Sequence variants of a minibinder against a nematode decarboxylase

The target was 2-amino-3-carboxymuconate-6-semialdehyde decarboxylase from Rhabditida.

Target sequence: MRAIEIGSHVGDKNLDSPHFEPLYKEAESLGITLFVHPWDMHNWDGRMSKYWLPWLVGMPSETAQAICCILMGGILNKFPKLKFCFAHGGGAYPQIAARVSHGFKVRPDICATDTNINPKEFHGKFYTDSLVHDPNALYLLQTIVGKDKICLGTDYPFPLGELEVGRVVEEYQDFTHQERRHLLYHNATKMFDLDNNTLSILNNKDW

Starting minibinder: LSSEYERYPEITTMPVPDENGRLVQALLIALRRPDDDEVYYDGGEVQFDDDGFRIVRYEVRMRGDEFEYRRREIARR

A model of the two together, with the target as the first chain:
């Protein structure tokens, strides 16, 4: 067991809620990565009813909120071995990361209520997939999480998925061959702890 | 066959049966071997109730049209 999926929030609770700490302790103990996927994009006033906005704007926003809640909730400090991977290259978070870091610095009375560690100090301490569609977005993403924390992702969600697996990685010309191998192989093997169990799984044809 | 495969894990989704036999989209990790057309998928989800959670594992082995599916609970609180 390498990873489980969790939504960007559960009911009315964000992922920093103490309600999830028993899950985080269990996942840390089992060596399970939590894959955070956006869902339940709120549209209470109908302003997202046009242009597929819940999927185009709502999903990236949900993922960015989940990242902010996990970082400013001190979850990575409380569970230092727990791995998170965020869908769609972290959604909107890479674009707003500097805004979030600045806000934490200038309003610690509001932002630093659960930890005094600025979110930027956790850049490189969590994973994302590679599903960002644009090599320039991939470049921005790697400046936030590092090339060693981006894992190959595919068709998710279905219509907005990458039709050719790894195309954005191959189109990003500033990656070396070794950096592409990190995305296509090494980052995921590290995140999922596959070195010991990959041989067991792949060699056990009868399971 | 001119193949320099790399085995690489790939984050993907597929429909799997839930405990009632209904298909749900599940996140899985695809694992491949260089000289084998079998794909192994391993994933799971957390399910919450009023006072706890459970972790459910999904496993799929697929070769061409043949597949085996296994669903089991691996943790509960």
């Amino acid at each position: 067991m390498r990873a489980i999926e969790i939504g960007s929030h559960v009911g009315d609770k964000n992922l920093d809620s103490p309600h999830f700490e028993p899950l985080y302790k269990e996942a840390e103990s089992l060596g399970i990565t939590l894959f955070v996927h956006p869902w339940d994009m709120h549209n209470w006033d109908g302003r997202m009813s046009k242009y597929w906005l819940p999927w185009l704007v709502g999903m990236p926003s949900e993922t960015a909120q989940a990242i902010c809640c996990i970082l400013m909730g001190g979850i990575l400090n409380k569970f230092p071995k727990l791995k998170f991977c965020f869908a769609h290259g972290g959604g909107a978070y890479p674009q707003i990361a500097a805004r979030v870091s600045h806000g934490f610095k200038v309003r610690p009375d509001i932002c630093a209520t659960d930890t005094n560690i600025n979110p930027k100090e956790f850049h490189g301490k969590f994973y994302t997939d590679s599903l960002v569609h644009d090599p320039n977005a991939l470049y921005l993403l790697q400046t936030i999480v590092g090339k060693d924390k981006i894992c190959l992702g595919t068709d998710y969600p279905f219509p907005l998925g990458e039709l050719e697996v790894g195309r954005v990685v191959e189109e990003y010309q500033d990656f070396t061959h070794q950096e592409r191998r990190h995305l296509l192989y090494h980052n995921a093997t590290k995140m999922f702890d596959l070195d010991n169990n990959t041989l067991s799984i792949l060699n056990n044809k009868d399971w | 066959l001119s193949s320099e495969y790399e085995r690489y894990p790939e984050i993907t989704t597929m429909p799997v049966p839930d405990e009632n036999g209904r298909l749900v989209q599940a996140l899985l990790i695809a694992l491949r071997r260089p000289d084998d057309d079998e794909v192994y998928y391993d994933g799971g989800e957390v399910q919450f109730d009023d006072d706890g959670f459970r972790i459910v594992r999904y496993e799929v082995r697929m070769r061409g049209d043949e597949f085996e599916y296994r669903r089991r609970e691996i943790a509960r609180r």

All structures and binding effects here came from computation, not from experiment.

The first design combined E45→I and I74→F. Binder E45 had grazed target I4 and E5, while I74 had rested on target M1. Predicted affinity was about the same, so the starting sequence remained the current lead. I45 stayed peripheral, and F74 extended its reach to target L30 and I32, but that extra hydrophobic contact brought no net gain.

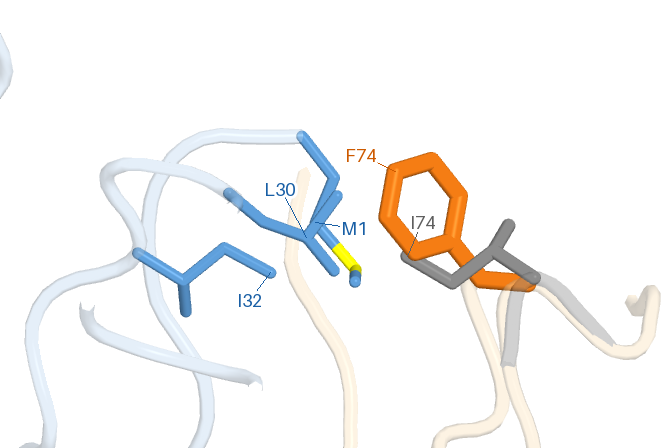
I74→F beside target M1, L30 and I32, with the old side chain gray, the new one orange and target residues blue. Dashes in these pictures mark polar contacts in a single prediction; the description keeps to bonds found in a majority of the models.

Next came I29→T and F48→I. Binder I29 had lain against target R2 and F192, and F48 against target I6, V10, F20 and L23. The modelled interaction got weaker, and no reliable pose emerged. Both mutations removed nonpolar surface, so either could have loosened the packing.

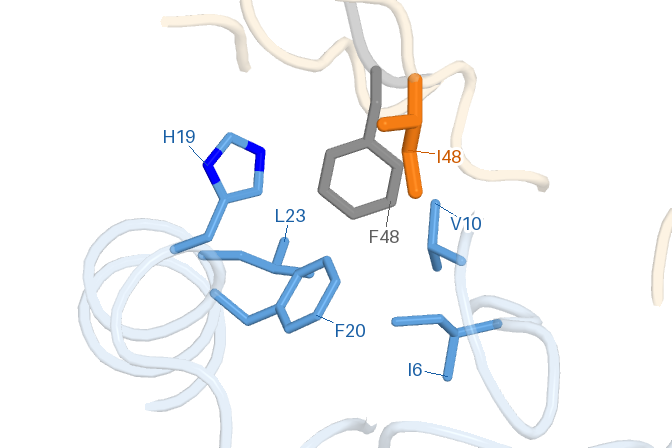
F48→I laid onto the earlier pose, with target I6, V10, F20 and L23.

I11→L and G44→M altered two binder strands. I11 had touched target F35 and F192 and paired its backbone with L152 and T154, while G44 had paired with target A3 and E5. This design scored far below the current lead and could not be placed with confidence. Methionine may have crowded the strand pairing, or leucine may have fitted less well than β-branched isoleucine.

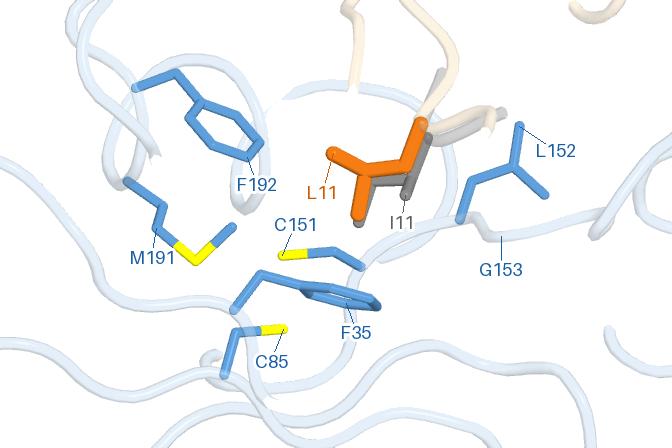
I11→L among target F35, C151, L152 and F192.

R7→E was paired with V60→F. Binder R7, in a loop, had brushed target Y185, and V60, on the fourth strand, had brushed target W207. Predicted affinity stayed level. E7 lay near target Y185 and N203, and F60 still hardly met W207. Contacts gained and lost elsewhere may have cancelled out.

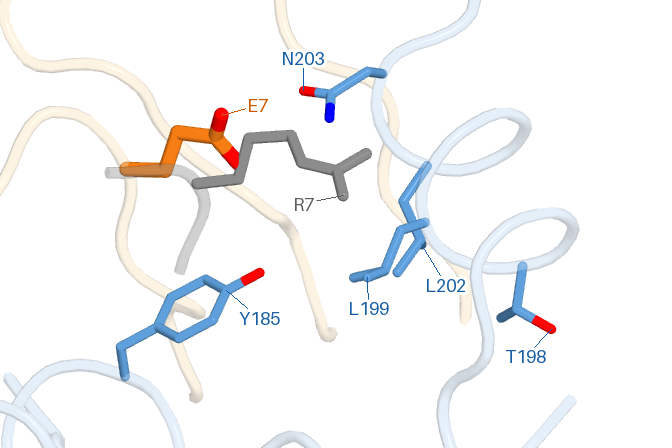
R7→E near target Y185, L202 and N203.

G43→I added a side chain where the binder's third strand had only skimmed target M1 and A3. It was predicted to destabilize the complex, and the binding geometry became uncertain. There may have been too little room for a branched residue beside the target's strand.

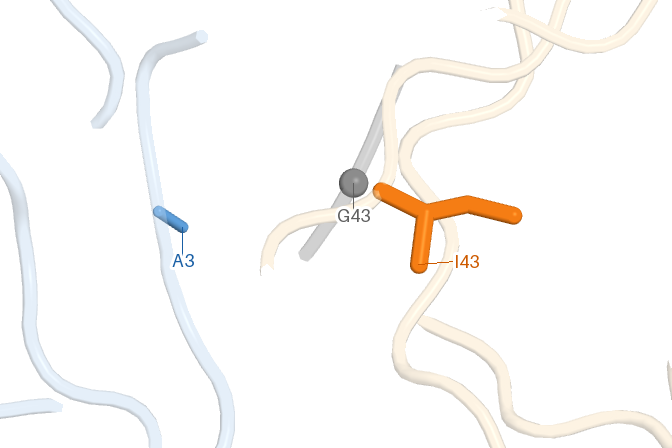
G43→I next to target A3.

Another design carried L27→V and R33→D. L27, on the binder's second strand, had contacted target E5 and F35, and loop residue R33 had leaned on target L202 and hydrogen-bonded to its backbone. The modelled interaction was essentially unchanged, and neither mutation was kept. V27 retained both neighbours and added a backbone hydrogen bond to target E5, while D33 still touched L202 but lost its bond, perhaps an even trade.

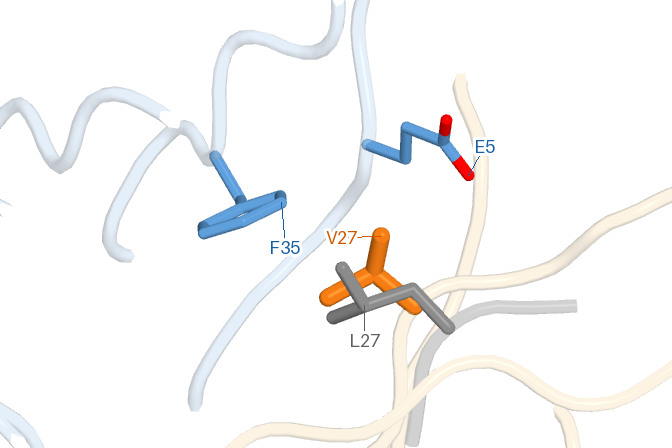
L27→V with target E5 and F35.

E6→M and R63→K changed two charged binder residues. E6 had formed a salt bridge from its loop to target R181, and R63 had sat near the similarly charged target K205. The design scored about even with the current lead. M6 settled against target V165, and K63 had no lasting partner. A nonpolar contact and less repulsion may have offset the lost salt bridge.

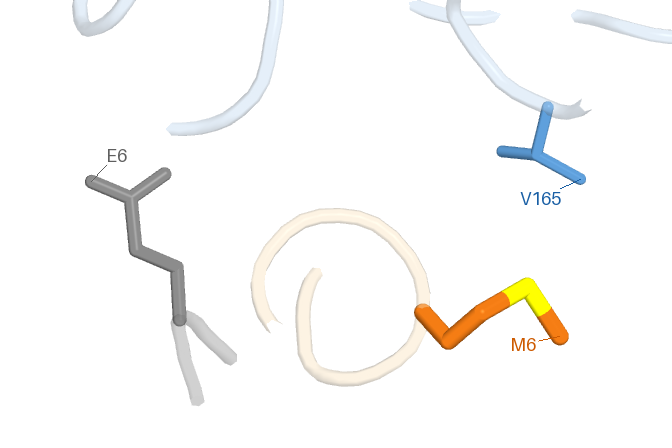
E6→M beside target V165, with the old binder laid onto the new pose.

V46→Y replaced a third-strand valine that had nestled against target I6 and L23. Predicted affinity was lower, with no dependable pose. Tyrosine was probably too bulky for this hydrophobic spot.

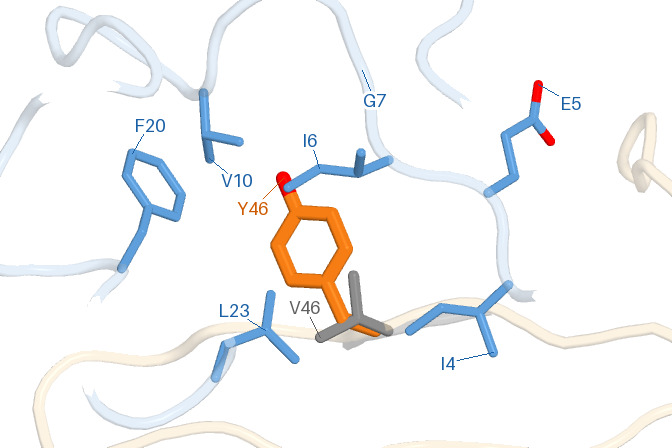
V46→Y among target I4, I6, F20 and L23.

On the binder's fourth strand, I55→V changed a residue that had touched target I4 and L23. The modelled interaction weakened, and the placement was unresolved. Valine is just one carbon smaller, which suggests that isoleucine's extra reach mattered.

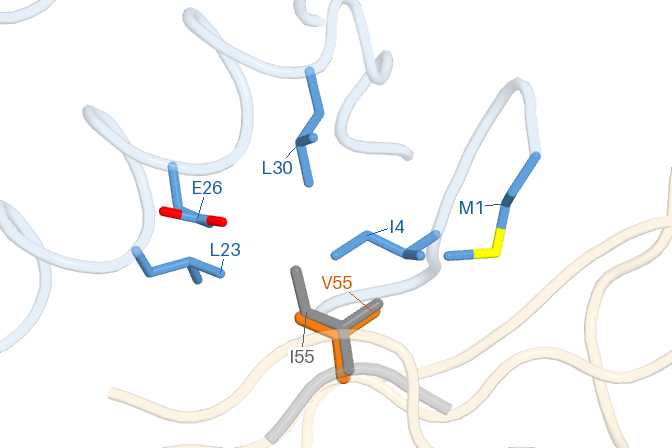
I55→V with target I4, L23, E26 and L30.

V60→D returned to the binder valine at the fringe of target W207. It scored below the current lead and gave no trustworthy pose. That slight contact does not explain the drop. Since phenylalanine had been tolerated here, aspartate, a charged and poor strand former, may have unsettled the binder's own sheet.

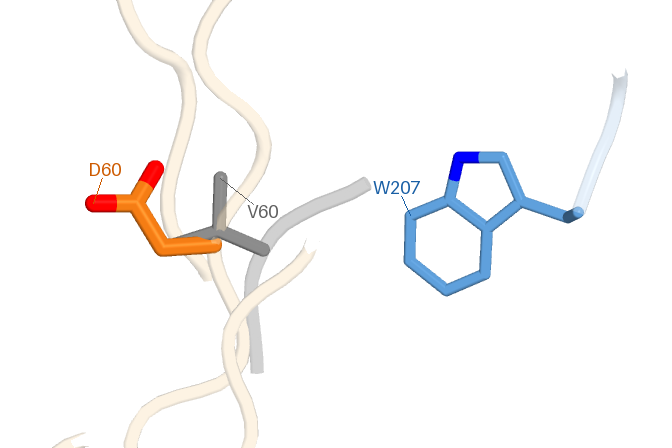
V60→D near target W207.

I29→E put a carboxylate on the second strand, where isoleucine had met target R2 and F192. Predicted affinity was far lower, and no clear binding mode remained. The cost of burying a charge beside F192 likely outweighed any attraction to R2.

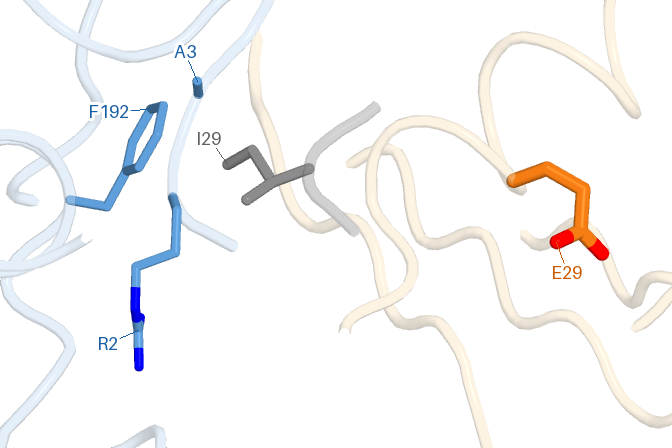
I29→E laid onto the earlier pose, with target R2, A3 and F192.

D42→N swapped acid for amide at a third-strand position in light contact with target M1 and R2. The mutation was predicted to destabilize the complex, leaving the pose in doubt. The sparse contacts offer little explanation, though the negative charge may have complemented target R2.

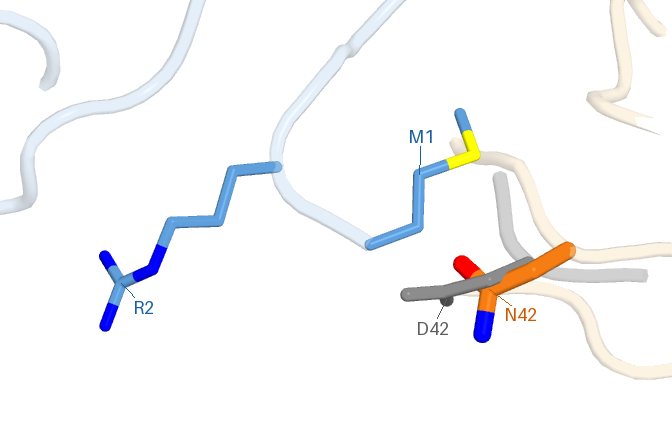
D42→N beside target M1 and R2.

T13→I came together with I29→D. Binder T13 had grazed target D155, Y156 and F158, and I29 had covered target R2 and F192. The modelled interaction got much weaker, with no settled arrangement. The resemblance to I29→E points to the charge at position 29, although T13→I may have contributed.

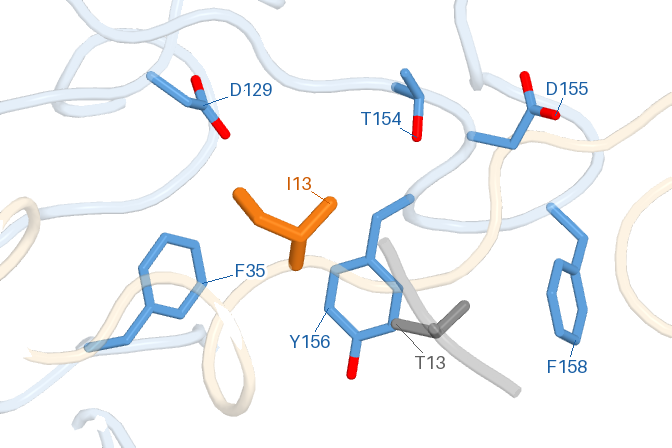
T13→I laid onto the earlier pose, with target F35, D155, Y156 and F158.

I11→H and I55→W exchanged two binder isoleucines for rings. The side chain of I11 had rested on target F35 and F192, and that of I55 on target I4 and L23. The design scored below the current lead, and its pose was uncertain. Histidine may have been too polar for its site, or tryptophan too large.

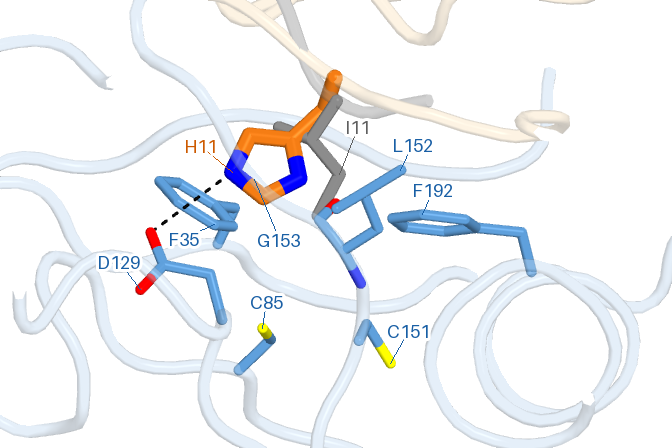
I11→H among target F35, C151, L152 and F192.

L27→V appeared again, now with E45→N. Binder L27 had contacted target E5 and F35, and E45 had skimmed target I4 and E5. Predicted affinity was far higher, and this design became the current lead. V27 fitted against target A3, I4, E5 and F35 and made a backbone hydrogen bond to E5. N45 also lay against E5, while binder Q25 gained contact with E5 and a hydrogen bond to target H37. Removing a negative charge beside E5 plausibly eased repulsion, and valine suits a strand. L27→V had brought no gain alongside R33→D, but neither it nor E45→N was tried alone, so the credit belongs to the pair.

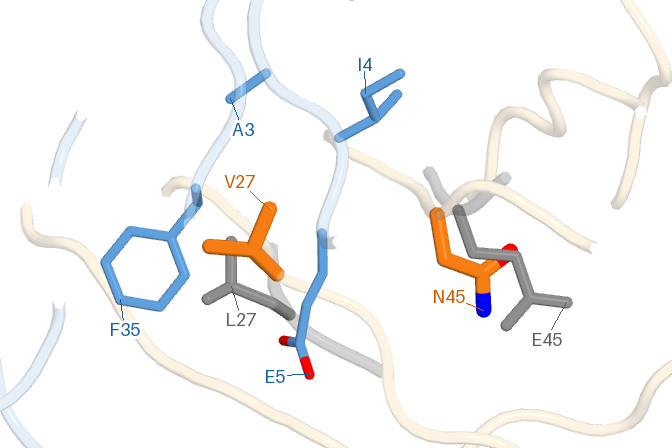
L27→V and E45→N with target A3, I4, E5 and F35.

On that background, P9→I replaced a first-strand proline that had touched target Y185, A188 and L194. The modelled interaction got much stronger, and the mutation joined the current lead. I9 formed a backbone-to-backbone hydrogen bond with target L184 and sat against Y185, A188 and L202. Binder L1 and S2 gained hydrogen bonds to target E170, while binder E10 and R33 lost some contacts. Proline has no backbone NH, so isoleucine probably allowed the new pairing while keeping the site hydrophobic.

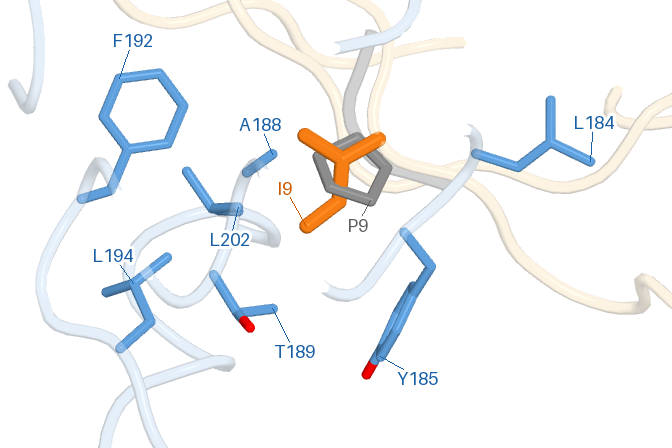
P9→I among target L184, Y185, A188, L194 and L202.

I9→W and V27→N were then made together. Binder I9 had bonded to target L184 and touched Y185, A188 and L202, and V27 had contacted target A3, I4, E5 and F35. This design scored below the current lead. W9 kept those contacts, reached target L194 and L199, and hydrogen-bonded to T189. N27 held on to target E5 and F35 but lost A3 and I4, and binder L1 and T12 lost hydrogen bonds to target E170 and T154. Asparagine may have suited the partly nonpolar site poorly, or tryptophan's bulk may have shifted the first strand.

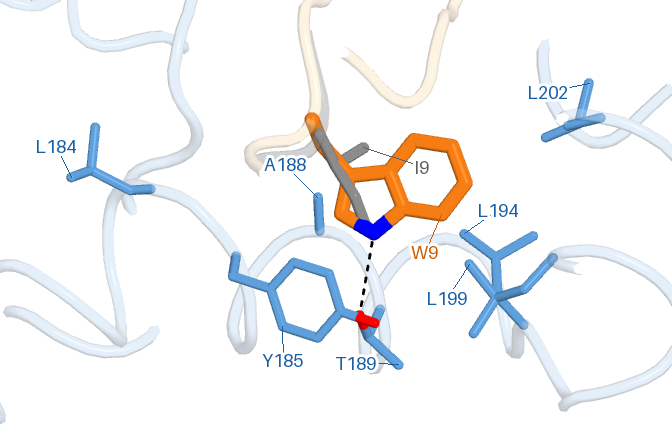
I9→W with target L184, Y185, T189, L194, L199 and L202.

The best design overall carried P9→I, L27→V and E45→N. It scored far above the starting sequence, and its interface was predicted with confidence.

Final minibinder: LSSEYERYIEITTMPVPDENGRLVQAVLIALRRPDDDEVYYDGGNVQFDDDGFRIVRYEVRMRGDEFEYRRREIARR

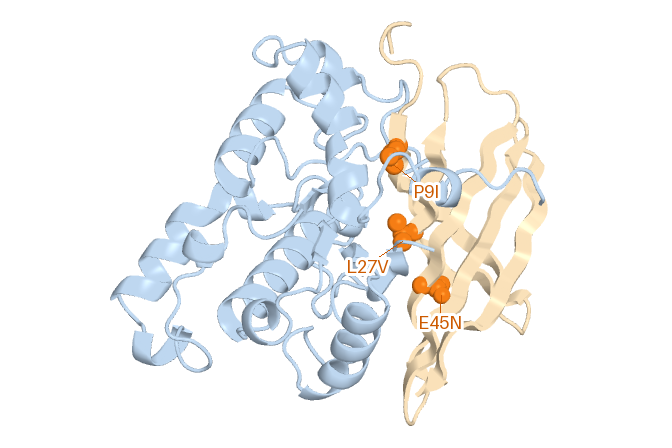
The final complex, with the target pale blue, the binder pale orange and the side chains of P9→I, L27→V and E45→N as orange spheres.

For this target, the predictions favored a binder that paired its backbone in two places: G44 and V46 with target A3 and E5, and I9 and I11 with target L184, L152 and T154. Around those bonds they preferred closely sized hydrophobic side chains, namely isoleucine at binder positions 9, 11 and 29, valine at 27, and V46, F48 and I55 over the patch around target I6 and L23. Neutral N45 beside target E5 was favored in combination with V27, as was keeping binder D42 acidic. Binder positions 6, 7, 33, 63 and 74 appeared more forgiving.

The predictions argued against proline at binder position 9, an acid at 29 or 60, bulk at 43 or 46, and a shorter side chain at 55. Replacing I11, G44 or F48 also looked risky, though each was changed only alongside another mutation. Designs whose larger rings touched more of the target, at 9 or 74, showed no gain in predicted affinity.